Interviewer: The target is an AMP-binding protein from Acinetobacter baumannii.

Target sequence: HCNLNITSIMQHALIVYADQEIVTLKADGISKHRYTYKDAFERVAQFANALDRLNISSDAKVGTMAWNSFQHFELHYAIPCTGRIYHTINPKLAPEQLIQIINSAQDEVLIIEPDCLALVDSIYDNIKPVIKHFIVLGDPNKNLKAQFDFVFYEELIAPEQSYYDWPDIPEAVSY

Starting binder: SNGWRMLMLFVDLEADPPVYRDENGQEVDLDEDKVDNPDVKIVYKQAKEVAKELKAEGKKPVLIVASVGN

Folding the sequences together gives this model.
């Protein structure tokens, strides 16, 4: 048995399939997004650089409350390829379940789809000692507010280099 | 872990009809009537529609991606 090394999969795809399109579908059957492997993995590198700039622990758990978005595809690679722990959280869970999961995992970062922001805001007092950074996906929207500080993913990654010196991670880790 | 996963379909549009493969290279039958998961049904239907559009554009290999619940 040979476990796939997600970093090597990413690096191979970038070499061989740079211009091949990746189409992300939403569960609603209507919305889609298109870009290339090159586009996607440049943004993956930008996010890896952003995590370093924020001084996120090299073995941190990173929680994601995300739906069908191309940013969610990017997180699938960026988080484990840096050696961090990719912790997908079902946004449909009841608030008390979300509180328990986040506090049990000790997620240092929570990455949230915009339509989950109100839910996270409603439980903030129960999770605030754990989470150090809140990141919101989607296009930046100044009308989005919460009782906690957050940054938009797109604004966070925009100033970062599109190259990252990927560590040698023997196997992808998920929580 | 809690029932969210990434569904990846590697699509060969040179074939007629298109051939869909999973990340292990195994052929996938996109018959939505053969699956119980409502998220997967929607993805299969939409993927076939998108593949038809991309074939008409002259695209040949593409990756189709979605996040689905269990």
């Amino acid at each position: 048995h040979c476990n796939l090394n997600i970093t090597s999969i990413m690096q191979h795809a970038l070499i061989v399939y740079a211009d091949q399109e990746i189409v992300t579908l939403k569960a609603d059957g209507i919305s889609k997004h298109r870009y290339t492997y090159k586009d996607a993995f440049e943004r993956v590198a930008q996010f890896a650089n952003a995590l370093d700039r924020l001084n996120i622990s090299s073995d941190a758990k990173v929680g994601t409350m995300a739906w069908n978005s191309f940013q969610h595809f990017e997180l699938h690679y960026a988080i484990p390829c840096t050696g961090r722990i990719y912790h997908t959280i079902n946004p449909k869970l009841a608030p008390e379940q979300l509180i328990q999961i986040i506090n049990s995992a000790q997620d240092e970062v929570l990455i949230i789809e915009p339509d989950c922001l109100a839910l996270v805001d409603s439980i903030y007092d129960n999770i605030k000692p754990v989470i150090k950074h809140f990141i919101v996906l989607g296009d930046p929207n100044k009308n989005l507010k919460a009782q906690f500080d957050f940054v938009f993913y797109e604004e966070l990654i925009a100033p970062e280099q599109s190259y990252y010196d990927w560590p040698d991670i023997p196997e992808a880790v998920s929580y | 872990s809690n029932g969210w996963r990434m569904l990846m379909l590697f699509v060969d549009l040179e074939a007629d009809p298109p051939v869909y493969r999973d990340e292990n290279g195994q052929e996938v039958d996109l018959d939505e009537d053969k699956v119980d998961n409502p998220d997967v049904k929607i993805v299969y239907k939409q993927a076939k529609e998108v593949a038809k559009e991309l074939k008409a554009e002259g695209k040949k290999p593409v990756l189709i991606v979605a996040s689905v619940g269990n």

Designer: All structures and outcomes here are computed predictions, so real binding may differ.

Interviewer: The first round is I42L/E53D/E57K. Binder I42 grazes target A27 and G29, while binder E53 and E57 form salt bridges with target K32 and R34. What happens?

Designer: The design is far inferior by the score, so the starting binder remains our reference. None of the new side chains holds a steady contact. Lysine at 57 replaces a charge complementary to target R34 with a matching one, a plausible cost, though the substitutions cannot be separated.

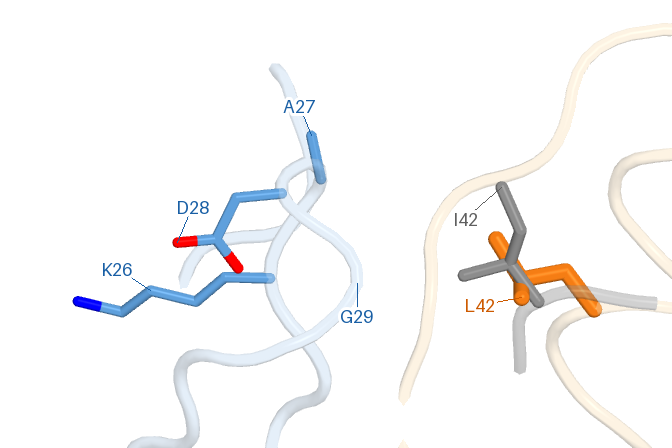
I42L is shown near target A27 and G29, with the old side chain gray, the new one orange and target residues blue. Dashes in these pictures mark polar contacts in a single prediction; the text goes by what most predictions agree on, which may be fewer bonds.

Interviewer: Next is F10R/A47M/V65I. Binder F10 and A47 only brush target Y37 and L25. Binder V65, in the third strand, makes backbone hydrogen bonds with target V23 and L25 and rests against F73.

Designer: By the score, this is far inferior. Binder R10 hydrogen-bonds to target Y17, M47 remains marginal, and I65 keeps the strand pairing while adding target I22 and S69. However, binder Q46, P61 and S67 each lose a contact. The bulkier side chains may shift how the binder sits.

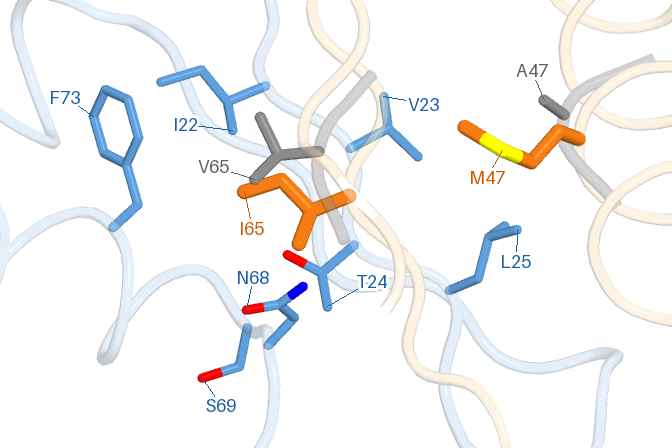
V65I and A47M are shown with target I22, V23, L25 and F73.

Interviewer: What about K59R alone? This binder loop lysine forms a salt bridge with target E21, close to the target's positive R34.

Designer: It comes out inferior by the score. Arginine keeps both the bridge and the like-charged neighbor. Its larger head may fit less comfortably beside target R34, but the contacts show no clear cause.

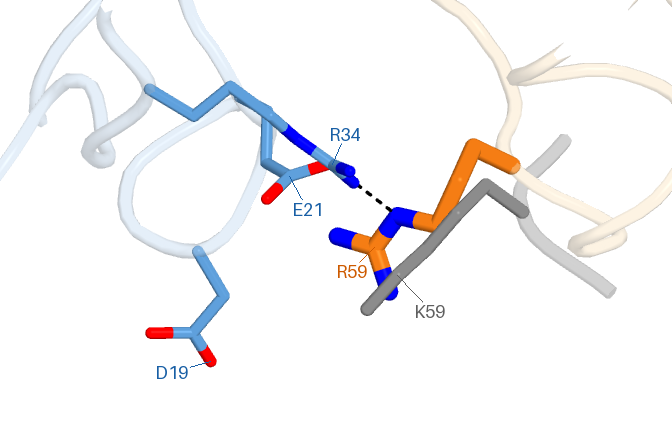
K59R is shown with target D19, E21 and R34.

Interviewer: Then comes Q46R, in the binder's helix. The glutamine lies against target L25 and G29 and hydrogen-bonds to the backbone of S31.

Designer: The score is essentially unchanged, and the reference stays. Arginine lies along target L25 and I30 and bonds to the backbone of G29 and I30. Either long hydrogen-bond donor seems to suit this target loop.

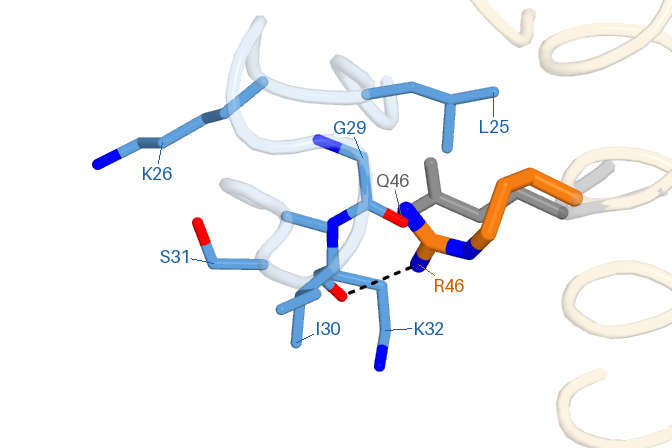
Q46R is shown with target L25, G29, I30 and S31.

Interviewer: And N2D/M6F/V62M? Binder N2 has a backbone hydrogen bond with target N90. M6, in the binder's first strand, meets target F73 and H76, and binder V62 skims target E21.

Designer: That combination is far inferior by the score. Binder D2 loses the bond, F6 adds target H72, and M62 stays peripheral. Binder S67 also loses its bond to target H72, so the rigid ring may disturb that area, although any of the substitutions could be responsible.

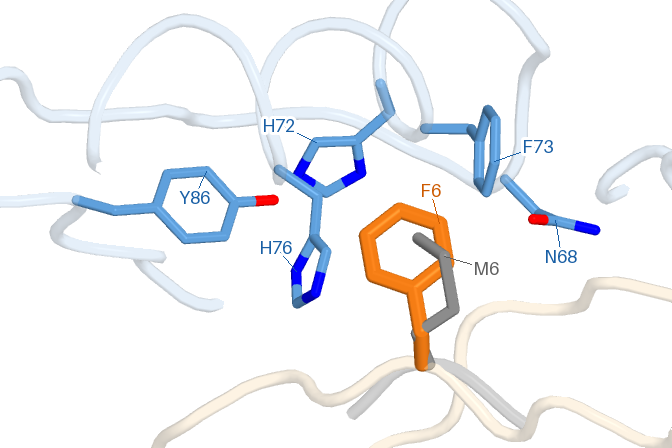
M6F is shown with target H72, F73 and H76.

Interviewer: G69D changes the end of the binder's third strand, where glycine has no lasting contact with the target.

Designer: This one is superior by the score and becomes the reference. The aspartate forms a salt bridge with target K92. Reaching that lysine probably outweighs the contacts binder S67 loses with target N68.

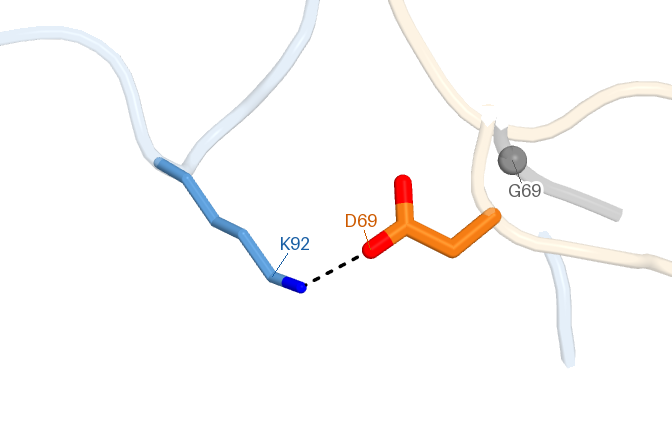
G69D is shown with target K92.

Interviewer: Now M8F/L63Y/A66Q. Binder M8 touches target F73, and the binder's A66 touches target L25. Binder L63 pairs its backbone with target E21 and V23 and nestles among I22, Y37 and F73.

Designer: The result is far inferior by the score. Binder F8 adds target H76, and Q66 gains hydrogen bonds around target N68 and H72. But binder Y63 loses both the strand pairing and the hydrophobic contacts. Tyrosine may be too large for that spot, which would undermine the shared sheet, though it is not tested alone.

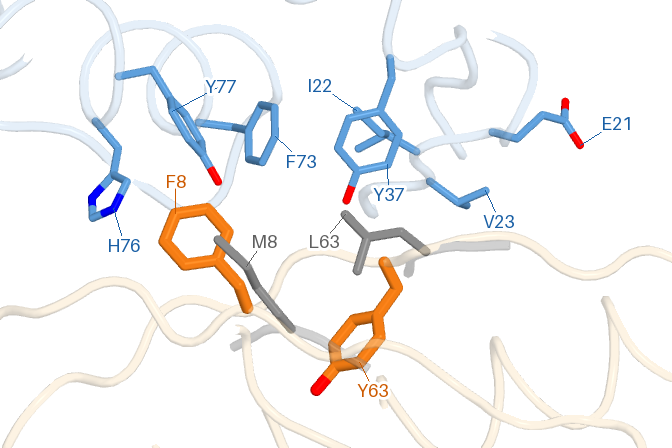
L63Y and M8F are shown with target I22, Y37, F73 and H76.

Interviewer: How does W4Y/L54M/D69L fare? In the reference, binder W4 leans on target W67, L54 lightly touches target E21, V23 and R34, and D69 has its bridge to target K92.

Designer: It is superior by the score, and all three substitutions carry forward. Binder Y4 settles among target T64, A66, W67, H72, T88 and I89, hydrogen-bonding to T64 and the backbone of A66, while its own backbone bonds to T88. Binder M54 sits more firmly on the neighbors leucine had. Binder L69 trades the bridge for nonpolar contact with target W67, N90 and K92. Tyrosine's slimmer ring and hydroxyl look well suited to that pocket, but the credit belongs to the group.

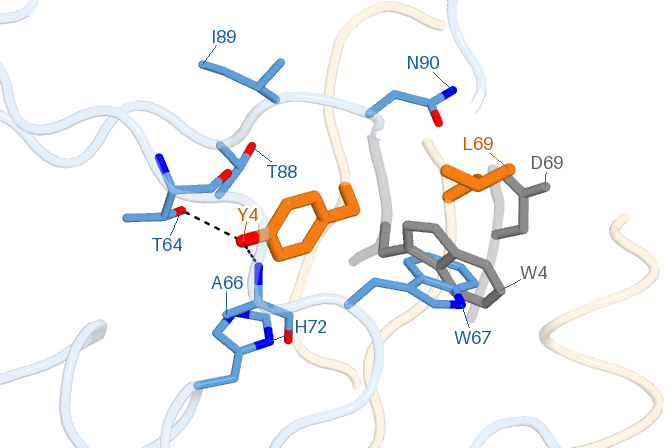
W4Y and D69L are shown with target T64, A66, W67, H72, T88 and N90.

Interviewer: Next, Y20F/V43A/P61E. Binder Y20 makes no stable target contact, V43 just reaches target L25, and P61 rests on target Q20.

Designer: The score rates it superior, making it the new reference. The substituted positions touch much what they did before, while binder V50, V62 and A66 gain contacts with target K32, V23 and L25, respectively. The binder may seat a little differently, but the contacts leave the cause unclear.

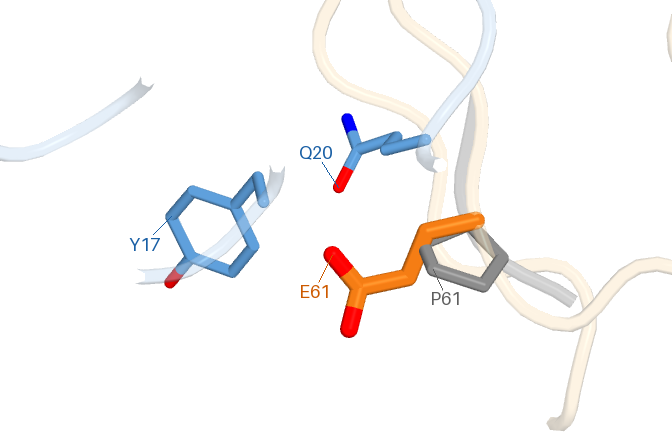
P61E is shown with target Y17 and Q20.

Interviewer: What of G3S/Q46Y/V62H? Binder G3 brushes target T88, I89 and N90. Binder Q46 lies on target L25, G29 and I30 and bonds to the backbone of I30 and S31, while binder V62 covers target E21 and V23.

Designer: Here the design is far inferior by the score. Binder S3 stays marginal, Y46 keeps some packing but loses the hydrogen bonds, and H62 loses target V23. Since glutamine and arginine at 46 both bond to the loop's backbone, losing that grip may contribute.

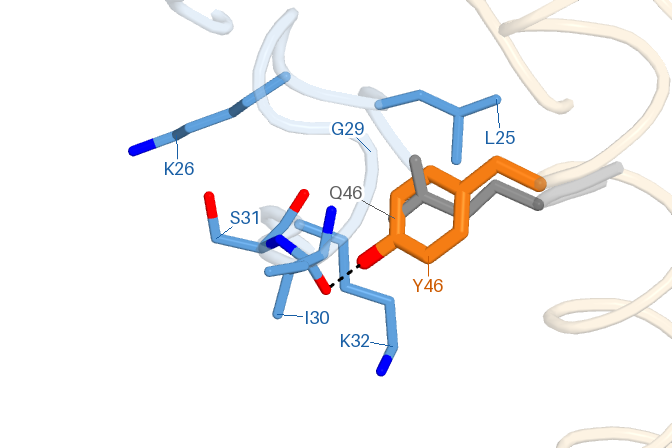
Q46Y is shown with target L25, G29, I30, S31 and K32.

Interviewer: G3P/A47Q/V62I revisits binder G3 and V62, with those same contacts, and changes A47, at the fringe of target L25.

Designer: Again the score is far inferior. Binder P3 meets target T88, while N2 shifts toward T88 and lets go of N90, L93 and I101. Binder Q47 has no steady partner, and I62 only skims target Q20 and E21. Proline may redirect the binder's N-terminus, and position 62 may lack room for a larger residue, but neither idea is isolated.

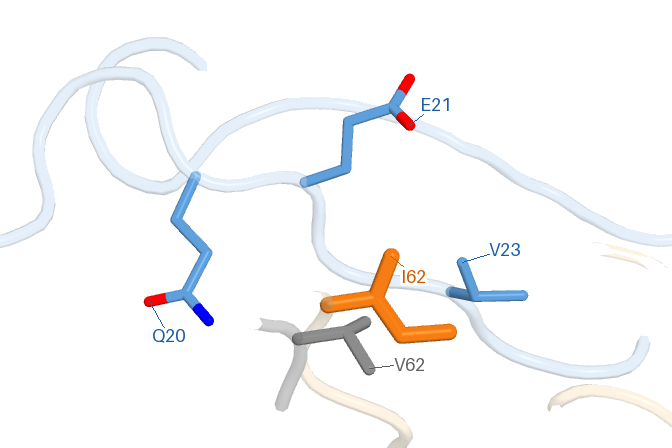
V62I is shown with target Q20, E21 and V23.

Interviewer: Then S1T/E53D/E61S. Binder S1 grazes target N90 and L93, E53 bridges to target K32, and E61 lies against target Q20.

Designer: It is about level by the score, so the reference holds. Binder T1 remains peripheral, S61 hydrogen-bonds to target Q20, and the shorter D53 loses the bridge. That bridge appears dispensable, which makes E53D a less likely culprit in the first round.

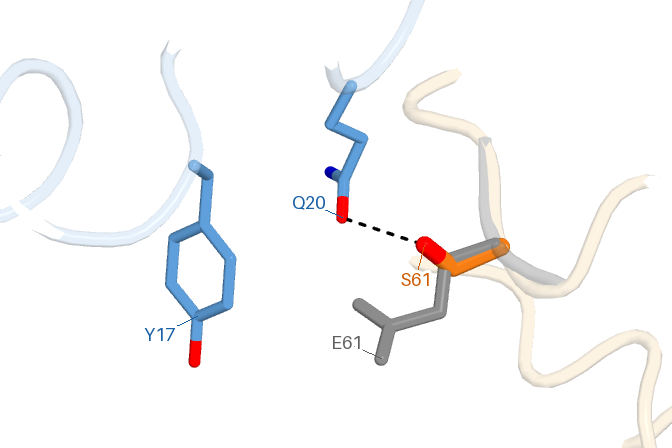
E61S is shown with target Y17 and Q20.

Interviewer: E53R by itself reverses the charge of the binder residue that bridges to target K32.

Designer: The score hardly moves, and the substitution is not kept. Arginine now sits near a like charge without evident penalty. Perhaps these flexible side chains are exposed enough for water to screen them.

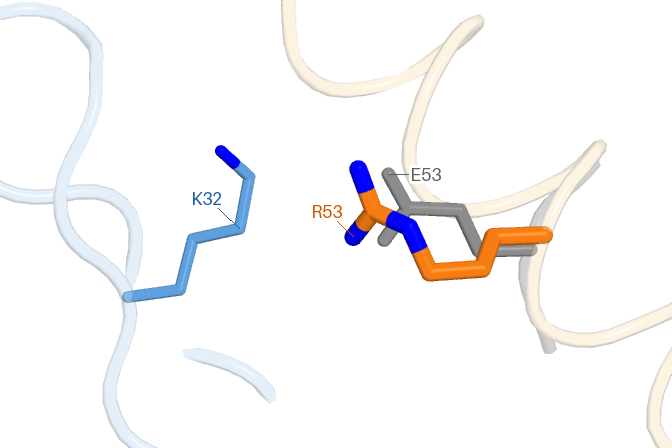
E53R is shown with target K32.

Interviewer: And M54Q? The binder's methionine spans target E21, V23 and R34.

Designer: By the score it is comparable, and methionine stays. Glutamine exchanges that packing for a hydrogen bond to target E21, while the binder's N-terminus shifts toward target T88. Position 54 seems to accept either chemistry, hinting that the earlier gain owed more to W4Y or D69L.

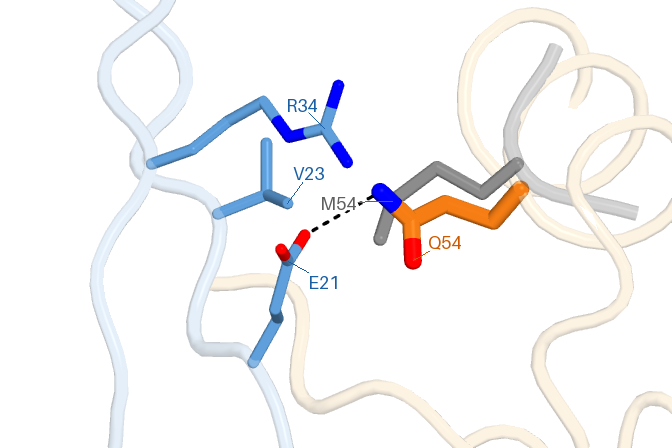
M54Q is shown with target E21, V23 and R34.

Interviewer: D39E lengthens a binder helix residue that has no consistent contact with the target.

Designer: There is no real change in the score, and the reference stands. Glutamate just reaches target W67 and K92 without forming a salt bridge, probably too little to matter.

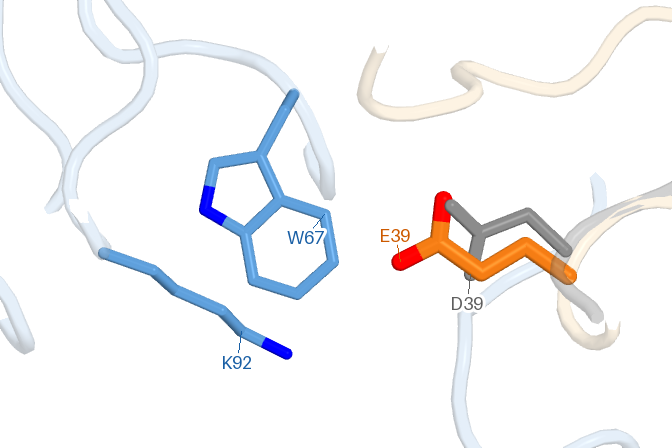
D39E is shown with target W67 and K92.

Interviewer: Which design is best overall?

Designer: The one from round nine, carrying W4Y/Y20F/V43A/L54M/P61E/G69L relative to the start. It is far superior to the starting binder by the score, and its interface is predicted with confidence.

Final binder: SNGYRMLMLFVDLEADPPVFRDENGQEVDLDEDKVDNPDVKIAYKQAKEVAKEMKAEGKKEVLIVASVLN

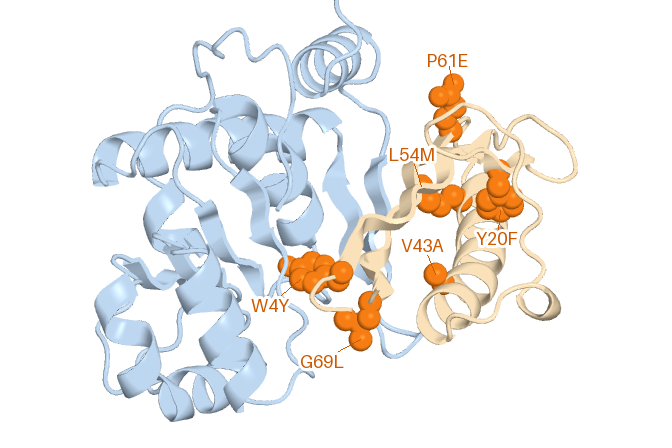
The final complex is shown with the target pale blue, the binder pale orange and side chains that differ from the start as orange spheres.

Interviewer: What does this target want from a binder?

Designer: The predictions favor a strand that pairs with target E21, V23 and L25 through binder positions 63 and 65. Leucine at 63 fits among target I22, Y37 and F73, with valines at 62 and 65 alongside. On the binder's first strand, they favor tyrosine at 4, in the pocket by target T64, W67 and T88, and retain methionine at 6, against target H72, F73 and H76.

Binder position 46 suits a long donor, glutamine or arginine, for the target backbone from G29 to S31. Position 69 benefits from a side chain reaching target K92: aspartate helps alone, and leucine is part of a further gain. Lysine is preferred to arginine at 59, and glutamate at 57, facing target R34, is the cautious choice. Positions 39, 53, 54 and 61 look more tolerant.

The predictions argue against added bulk at binder positions 62, 63 and 65, an aromatic at 46, a positive charge at 57, and replacing N2 or G3. Those warnings all come from combined substitutions, so each is tentative.